Client: My target is a putative heme NO binding protein from Alcanivoracaceae: MHGVILAHLRHFVTDRYGQSVWDDVNHRAGLTDCLHVPIQLYPDSHLEDLVAALQSVTGLHRDDLLEEFGAWVIPPLINMYRAMIPREWDAVAFLLNVEERIHQRVIRLKNPEATPPRIDVRELEPRVLQVEYRSHRDLSLLALGCVHGVAAFYGEKVEILESEQVDGGVRRFVVRLEPAA

The starting minibinder is: QESFDFLEFMMYMAAGRQAFLEKYRAAGLSPDEIVQLFKRVERPRVEAFGGDPDLLEEEFREFVNQ

Predicted structure:
């Protein structure tokens, strides 16, 4: 995975739990001598070891930490790239279109045989979305956190209607988006 | 295999903006020259995504000042 994810995780831990917790987590993960350069690739074990250490320090489950991280990181990133996001989009439009648009307009035009996105989003009925996560990385709760983050950016909430593991390494969520009070 | 999810794509782009800024500061361009070059380079990508390239100047100046 790219070092940018690990760098943002450091900022999340520092912001939420403080610098001393980050230092302890980084030490427990055995990464105190590792500088995560944003554009470089690192073993997935770096993320797993940092999250496991954070779980040990906080007592929170890995999946809850990943979900909180996703929800925390996404709104500032969307705001940073607001020029790229079509003005007419709301949270539903964003979730339905963002992965496909990246693939169609950035990736697939140059390589039509590129693999499909890891996240597939479909609208089952108005404001009810099916989100499927497919990857060997088992980051489905990070993906769900990103869904919460997108909704929060647009002033909305996410209600999880269904959550199930599907054969072939797919995690499926059914969510409803509704305005935050 | 270059299959990015949205999160990884946005994070990768942030790193690219920082590298762009550092490169052209080292080349001696003024802040305003760097902003105009950024707008010219990024316009096609923003248009391909369906965004608004007129927001690029404000967005990049905010990035530089953070």
């Amino acid at each position: 995975m790219h070092g940018v994810i690990l760098a943002h995780l450091r900022h999340f831990v520092t912001d939420r739990y403080g610098q001393s917790v980050w230092d302890d987590v980084n030490h427990r993960a055995g990464l105190t001598d590792c500088l995560h350069v944003p554009i470089q690739l690192y073993p997935d074990s770096h993320l797993e070891d940092l999250v496991a250490a954070l779980q040990s320090v906080t007592g929170l489950h890995r999946d809850d930490l990943l979900e909180e991280f996703g929800a925390w990181v996404i709104p500032p990133l969307i705001n940073m790239y607001r020029a790229m996001i079509p003005r007419e989009w709301d949270a539903v439009a964003f979730l339905l279109n963002v992965e496909e648009r990246i693939h169609q307009r950035v990736i697939r035009l140059k390589n039509p045989e590129a693999t499909p996105p890891r996240i597939d989003v479909r609208e089952l009925e108005p404001r009810v979305l099916q989100v499927e996560y497919r990857s060997h990385r088992d980051l489905s709760l990070l993906a769900l956190g990103c869904v919460h983050g997108v909704a929060a950016f647009y002033g909305e909430k996410v209600e999880i209607l269904e959550s199930e593991q599907v054969d072939g390494g797919v995690r499926r969520f059914v969510v409803r988006l509704e305005p935050a009070a | 295999q270059e299959s990015f999810d949205f999160l990884e794509f946005m994070m990768y782009m942030a790193a690219g903006r920082q590298a762009f800024l550092e490169k052209y500061r080292a080349a001696g361009l003024s802040p305003d020259e760097i902003v105009q070059l950024f707008k010219r380079v990024e316009r096609p990508r923003v248009e391909a995504f369906g965004g608004d390239p007129d927001l690029l100047e404000e967005e990049f100046r905010e990035f530089v000042n953070q």

Where does it sit?

Consultant: Its first helix lies along a hydrophobic target surface including I74, L77, Y81 and L142, while the other two meet the target loop around A83 and M84. Structures and outcomes here are all computed, with each edit's effect inferred from a prediction of the interface.

Client: What does F4M/M10F/M11F do?

Consultant: It comes out ahead in the prediction and becomes the baseline. Binder F10 keeps target L77 and Y81, trading I78 for I85 and F94. Binder F11 keeps methionine's neighbours, while M4 loses target H2. Aromatic rings may fill this greasy surface better, though no edit is isolated.

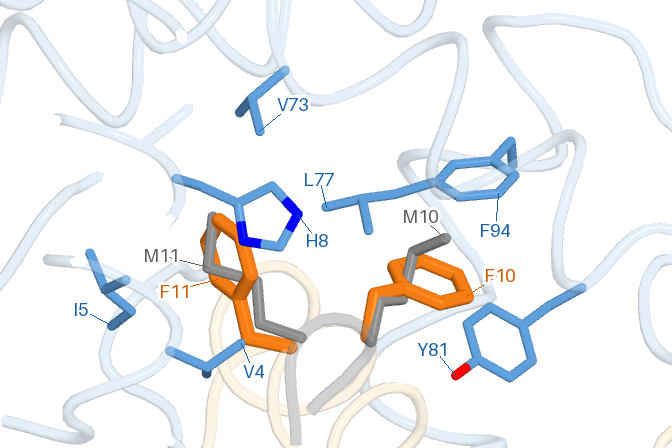
M10F and M11F near target V4, L77, Y81 and F94, with old side chains gray, new ones orange and target residues blue. Each close-up shows one of several predicted models, with close polar atoms joined by dashes; the text goes by what most predictions agree on, which may be fewer bonds.

Client: And A15V/G51N?

Consultant: That falls far behind, with no reliable placement predicted. Binder A15 rests against target P38 and I39, and G51 skims the A83–P86 loop. Those contacts don't explain the drop.

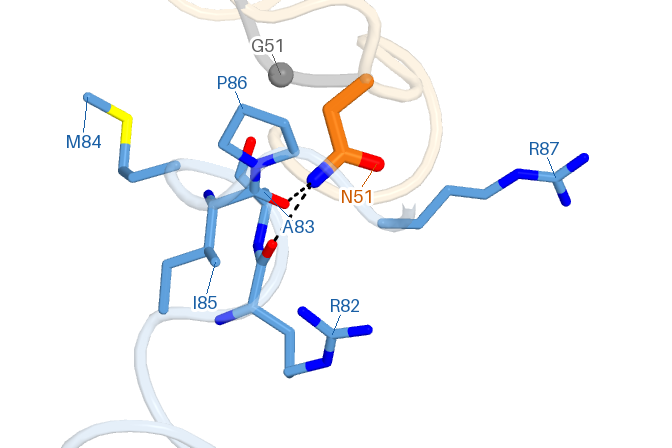
G51N beside target residues R82 through R87.

Client: How about F9T/R17A/L56F?

Consultant: The prediction puts it far behind and cannot settle on a pose. Threonine removes the binder ring contacting target M84, I102 and V106; alanine removes a hydrogen bond to target M80's backbone; position 56 grows beside target A83. Any could contribute.

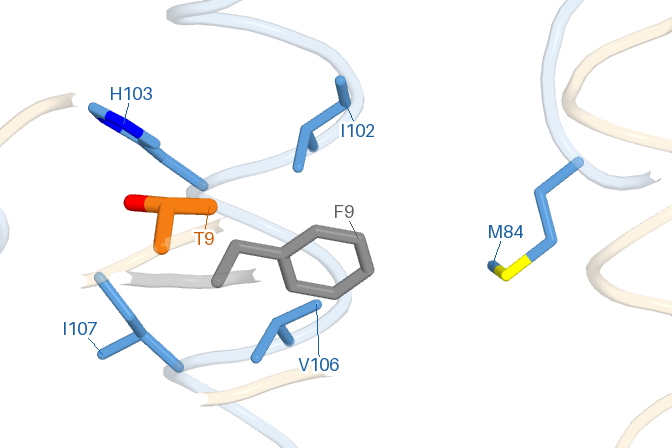
F9T near target M84, I102 and V106.

Client: R45E/V46I/Q66L?

Consultant: It comes out behind. Binder E45 exchanges packing on target M84 for a salt bridge with R105, I46 adds target A83, and L66 makes no lasting contact. Binder F9 loses target V106. The new charge pair apparently doesn't compensate.

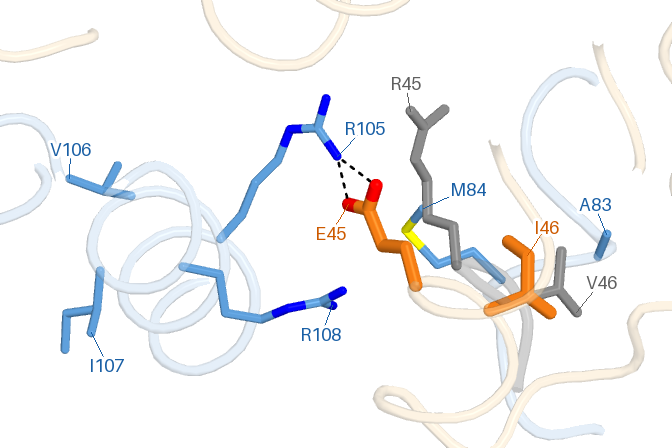
R45E and V46I near target A83, M84 and R105.

Client: What about Y12S/G51N?

Consultant: This pair comes out ahead, giving a new baseline. Where glycine only brushed the target, binder N51 hydrogen-bonds to the backbone of target R82, A83 and I85; its amide suits an exposed loop backbone. Position 12 has little contact either way. The pose shifts, with binder E2 reaching target D44. Since G51N fared badly alongside A15V, context seems to matter.

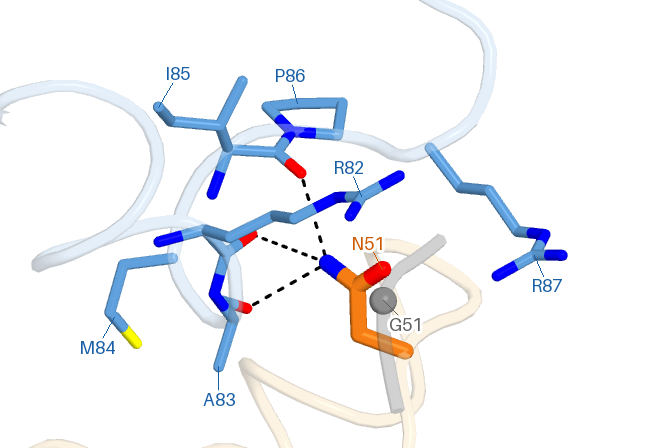
G51N beside target R82, A83 and I85, with the old binder overlaid on the new pose.

Client: And N51G/E59A?

Consultant: Far behind in the prediction. Both binder positions lose their hydrogen bonds to the target loop's backbone, and A59 keeps only target R82 of four packing partners. The pose moves too. These polar side chains probably help fasten the loop.

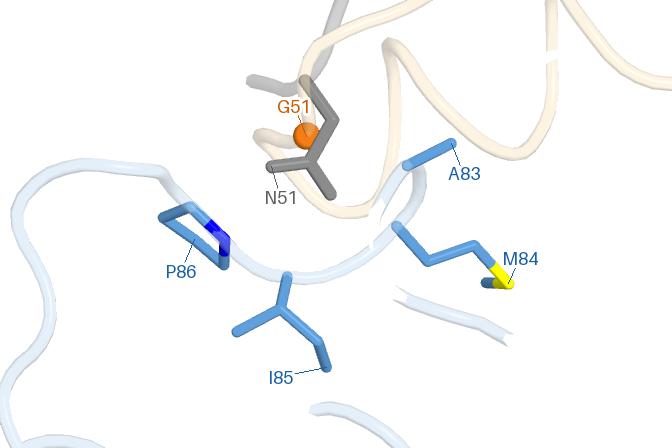
N51G beside target A83 through P86, with the old binder overlaid on the new pose.

Client: How does F10W/R45A/F49L fare?

Consultant: It lands far behind the baseline. Binder W10, though larger, loses target I78; A45 hardly reaches target M84; and L49 keeps M84 and P86 but drops a backbone hydrogen bond with target R87. Binder E2 also loses hydrogen bonds, so the cost may be spread out.

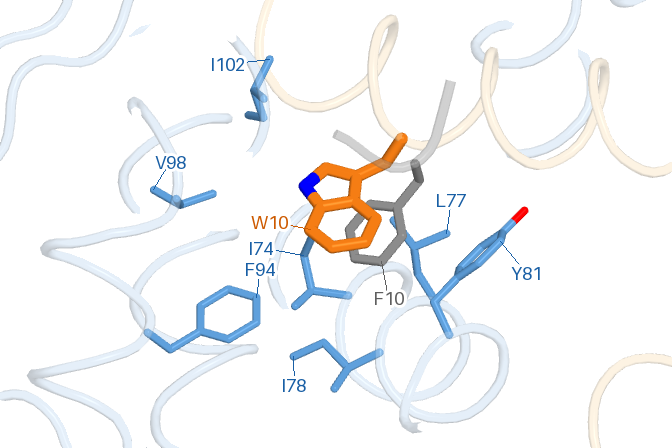
F10W among target L77, I78, Y81 and F94.

Client: E2L/E8D/F10Y?

Consultant: That design comes out behind. Leucine gives up binder E2's salt bridge with target R118 and hydrogen bonds to D44, S135 and H136. Binder Y10 loses target I78 and F94, perhaps because its hydroxyl suits a nonpolar pocket poorly. Position 8 stays peripheral.

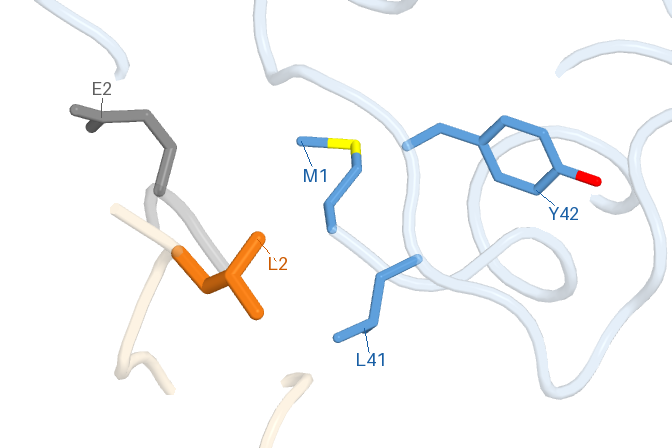
E2L near target M1, L41 and Y42, with the old binder overlaid on the new pose.

Client: And F10M/L55V/E59R?

Consultant: It trails far behind, without a dependable pose. The binder loses its ring beside target F94, shortens a side chain touching R82 and A83, and reverses the charge at 59. Arginine there plausibly cannot replace glutamate's bonds to the target backbone.

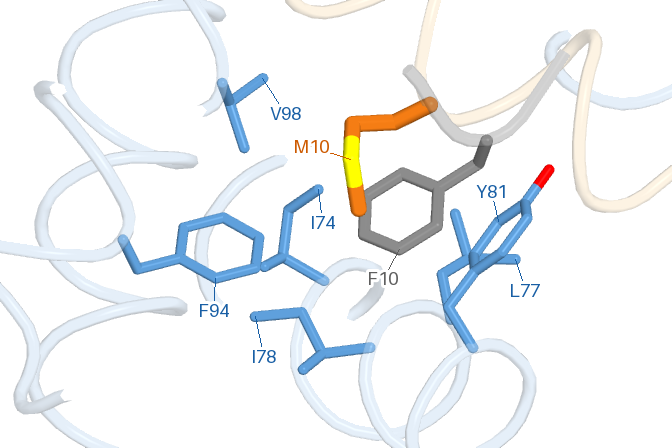
F10M among target L77, I78, Y81 and F94.

Client: What happens with F11I/G50R/L56F?

Consultant: The prediction leaves it far behind, its placement uncertain. In the baseline, binder F11 contacts target H2, G50 grazes R87, and L56 meets A83 and M84. Charge repulsion at 50 or crowding at 56 is possible, but unconfirmed.

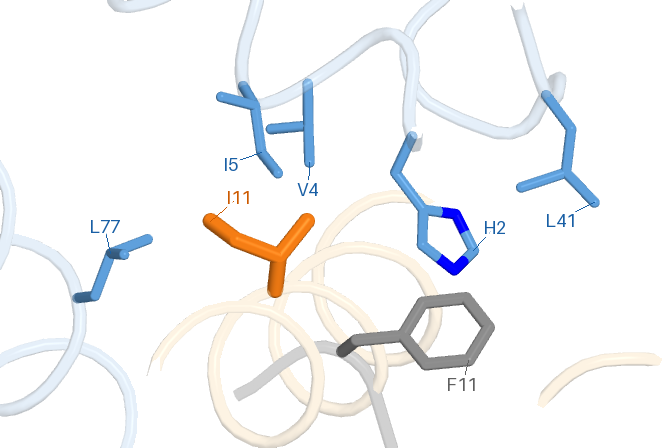
F11I near target H2, V4 and L41.

Client: A14Q/N51G/Q66I?

Consultant: It comes out behind. Binder Q14 gains packing and hydrogen bonds with target H8 and Y81, while I66 has no stable partner. However, G51 forfeits the loop hydrogen bonds, and binder E2 loses target D44 and R118 as the pose shifts. The losses seem to outweigh the gains.

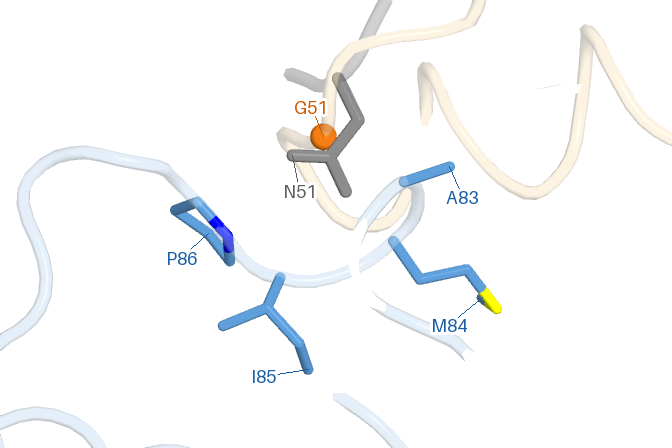
N51G next to target A83 through P86, with the old binder overlaid on the new pose.

Client: How about F9A/Q18F?

Consultant: Far behind, and no trustworthy pose emerges. Binder F9 nestles against target I85, F94, V98 and R101, whereas Q18 only skims I39. Alanine would leave that space empty, making it the likelier cause.

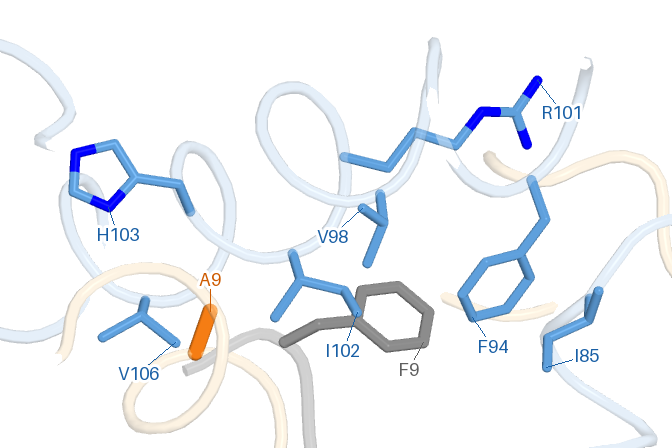
F9A near target I85, F94, V98 and R101.

Client: And M4F/F10Y?

Consultant: This also comes out far behind, with no clear placement. Binder M4 only brushes target R118 and I119, while F10 sits among L77, I78, Y81 and F94. The hydroxyl is again suspect, though the stiffer ring at 4 may contribute.

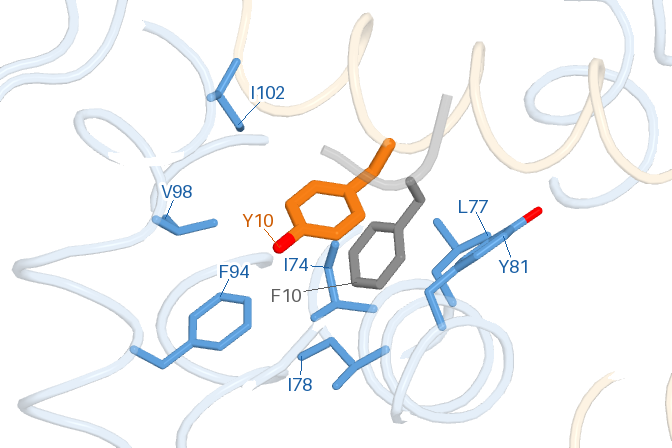
F10Y among target L77, I78, Y81 and F94.

Client: What about D5V/E8D/A15V?

Consultant: The prediction puts it ahead, so it becomes the baseline. Binder D5 had little contact, but V5 packs against target I119, Y133 and A143, largely nonpolar company that should suit valine. Binder D8 settles on target I102, and V15 grazes I39. Binder E2 loses its R118 salt bridge but gains a hydrogen bond to target Y133. The edits share the credit.

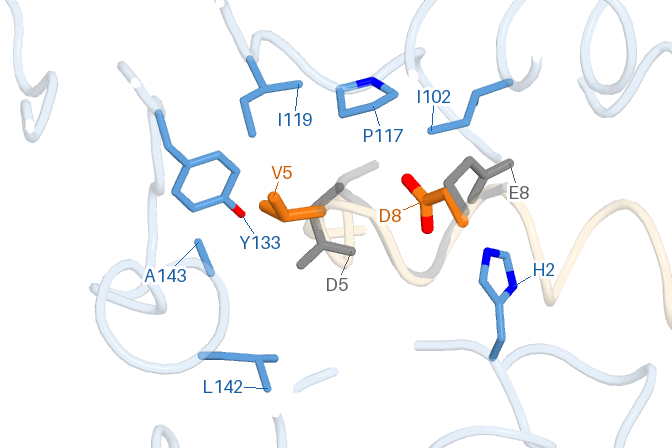
D5V and E8D near target I102, I119, Y133 and A143.

Client: R17K/E42W?

Consultant: It drops far behind. Binder K17 still lies on target Y81, and W42 makes no consistent contact where glutamate only skimmed M84. Local contacts explain little, although binder E2 loses hydrogen bonds to target D44, Y133 and S135.

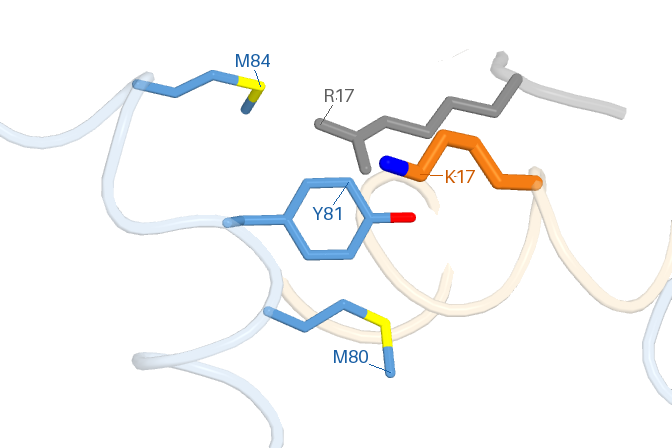
R17K near target M80, Y81 and M84.

Client: And E2P/V5D/F10L?

Consultant: That comes out far behind in the prediction. Binder P2, lacking both a carboxylate and a backbone NH, loses glutamate's hydrogen-bond network. Binder D5 leaves valine's pocket for target R118, and L10 keeps only target L77 and F94. Several likely anchors weaken together.

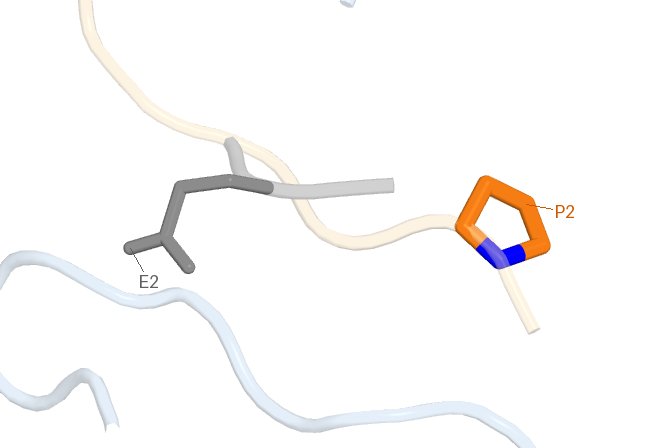
E2P with the old binder overlaid on the new pose and no target residue close enough to draw.

Client: Which design is best overall?

Consultant: The one carrying F4M/D5V/E8D/M10F/M11F/Y12S/A15V/G51N, far ahead of the start and with a confidently predicted interface: QESMVFLDFFFSMAVGRQAFLEKYRAAGLSPDEIVQLFKRVERPRVEAFGNDPDLLEEEFREFVNQ

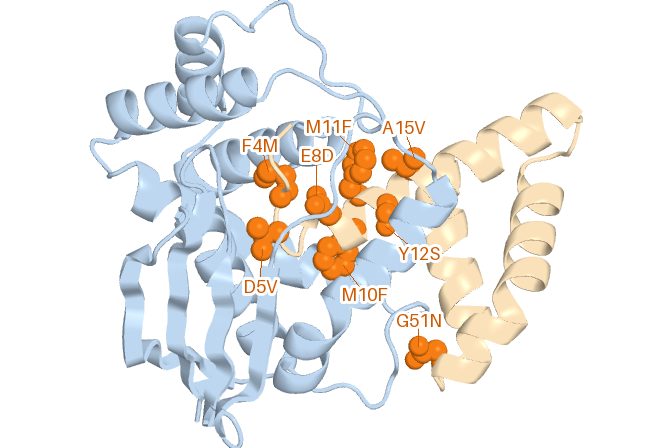
The final complex, with the target pale blue, the binder pale orange and side chains changed from the start as orange spheres.

Client: So what does this target want?

Consultant: The predictions favor a hydrophobic core held by hydrogen bonds on both sides. Binder M4, V5, F6 and L7 cover target I119, L142, A143 and C146. Phenylalanine suits binder position 9 against target V98 and I102, position 10 against L77, Y81 and F94, and position 11 against H2 and V4.

On one side, binder E2 bonds to target Y133 and S135 through R137. On the other, binder N51 and E59 bond to the backbone around target R82 and A83, while F49 covers M84 and P86.

The predictions discourage shrinking binder F9, replacing F10, putting aspartate back at 5, or stripping the polar groups from 2, 51 and 59. Every design combines edits, so these preferences remain inferences.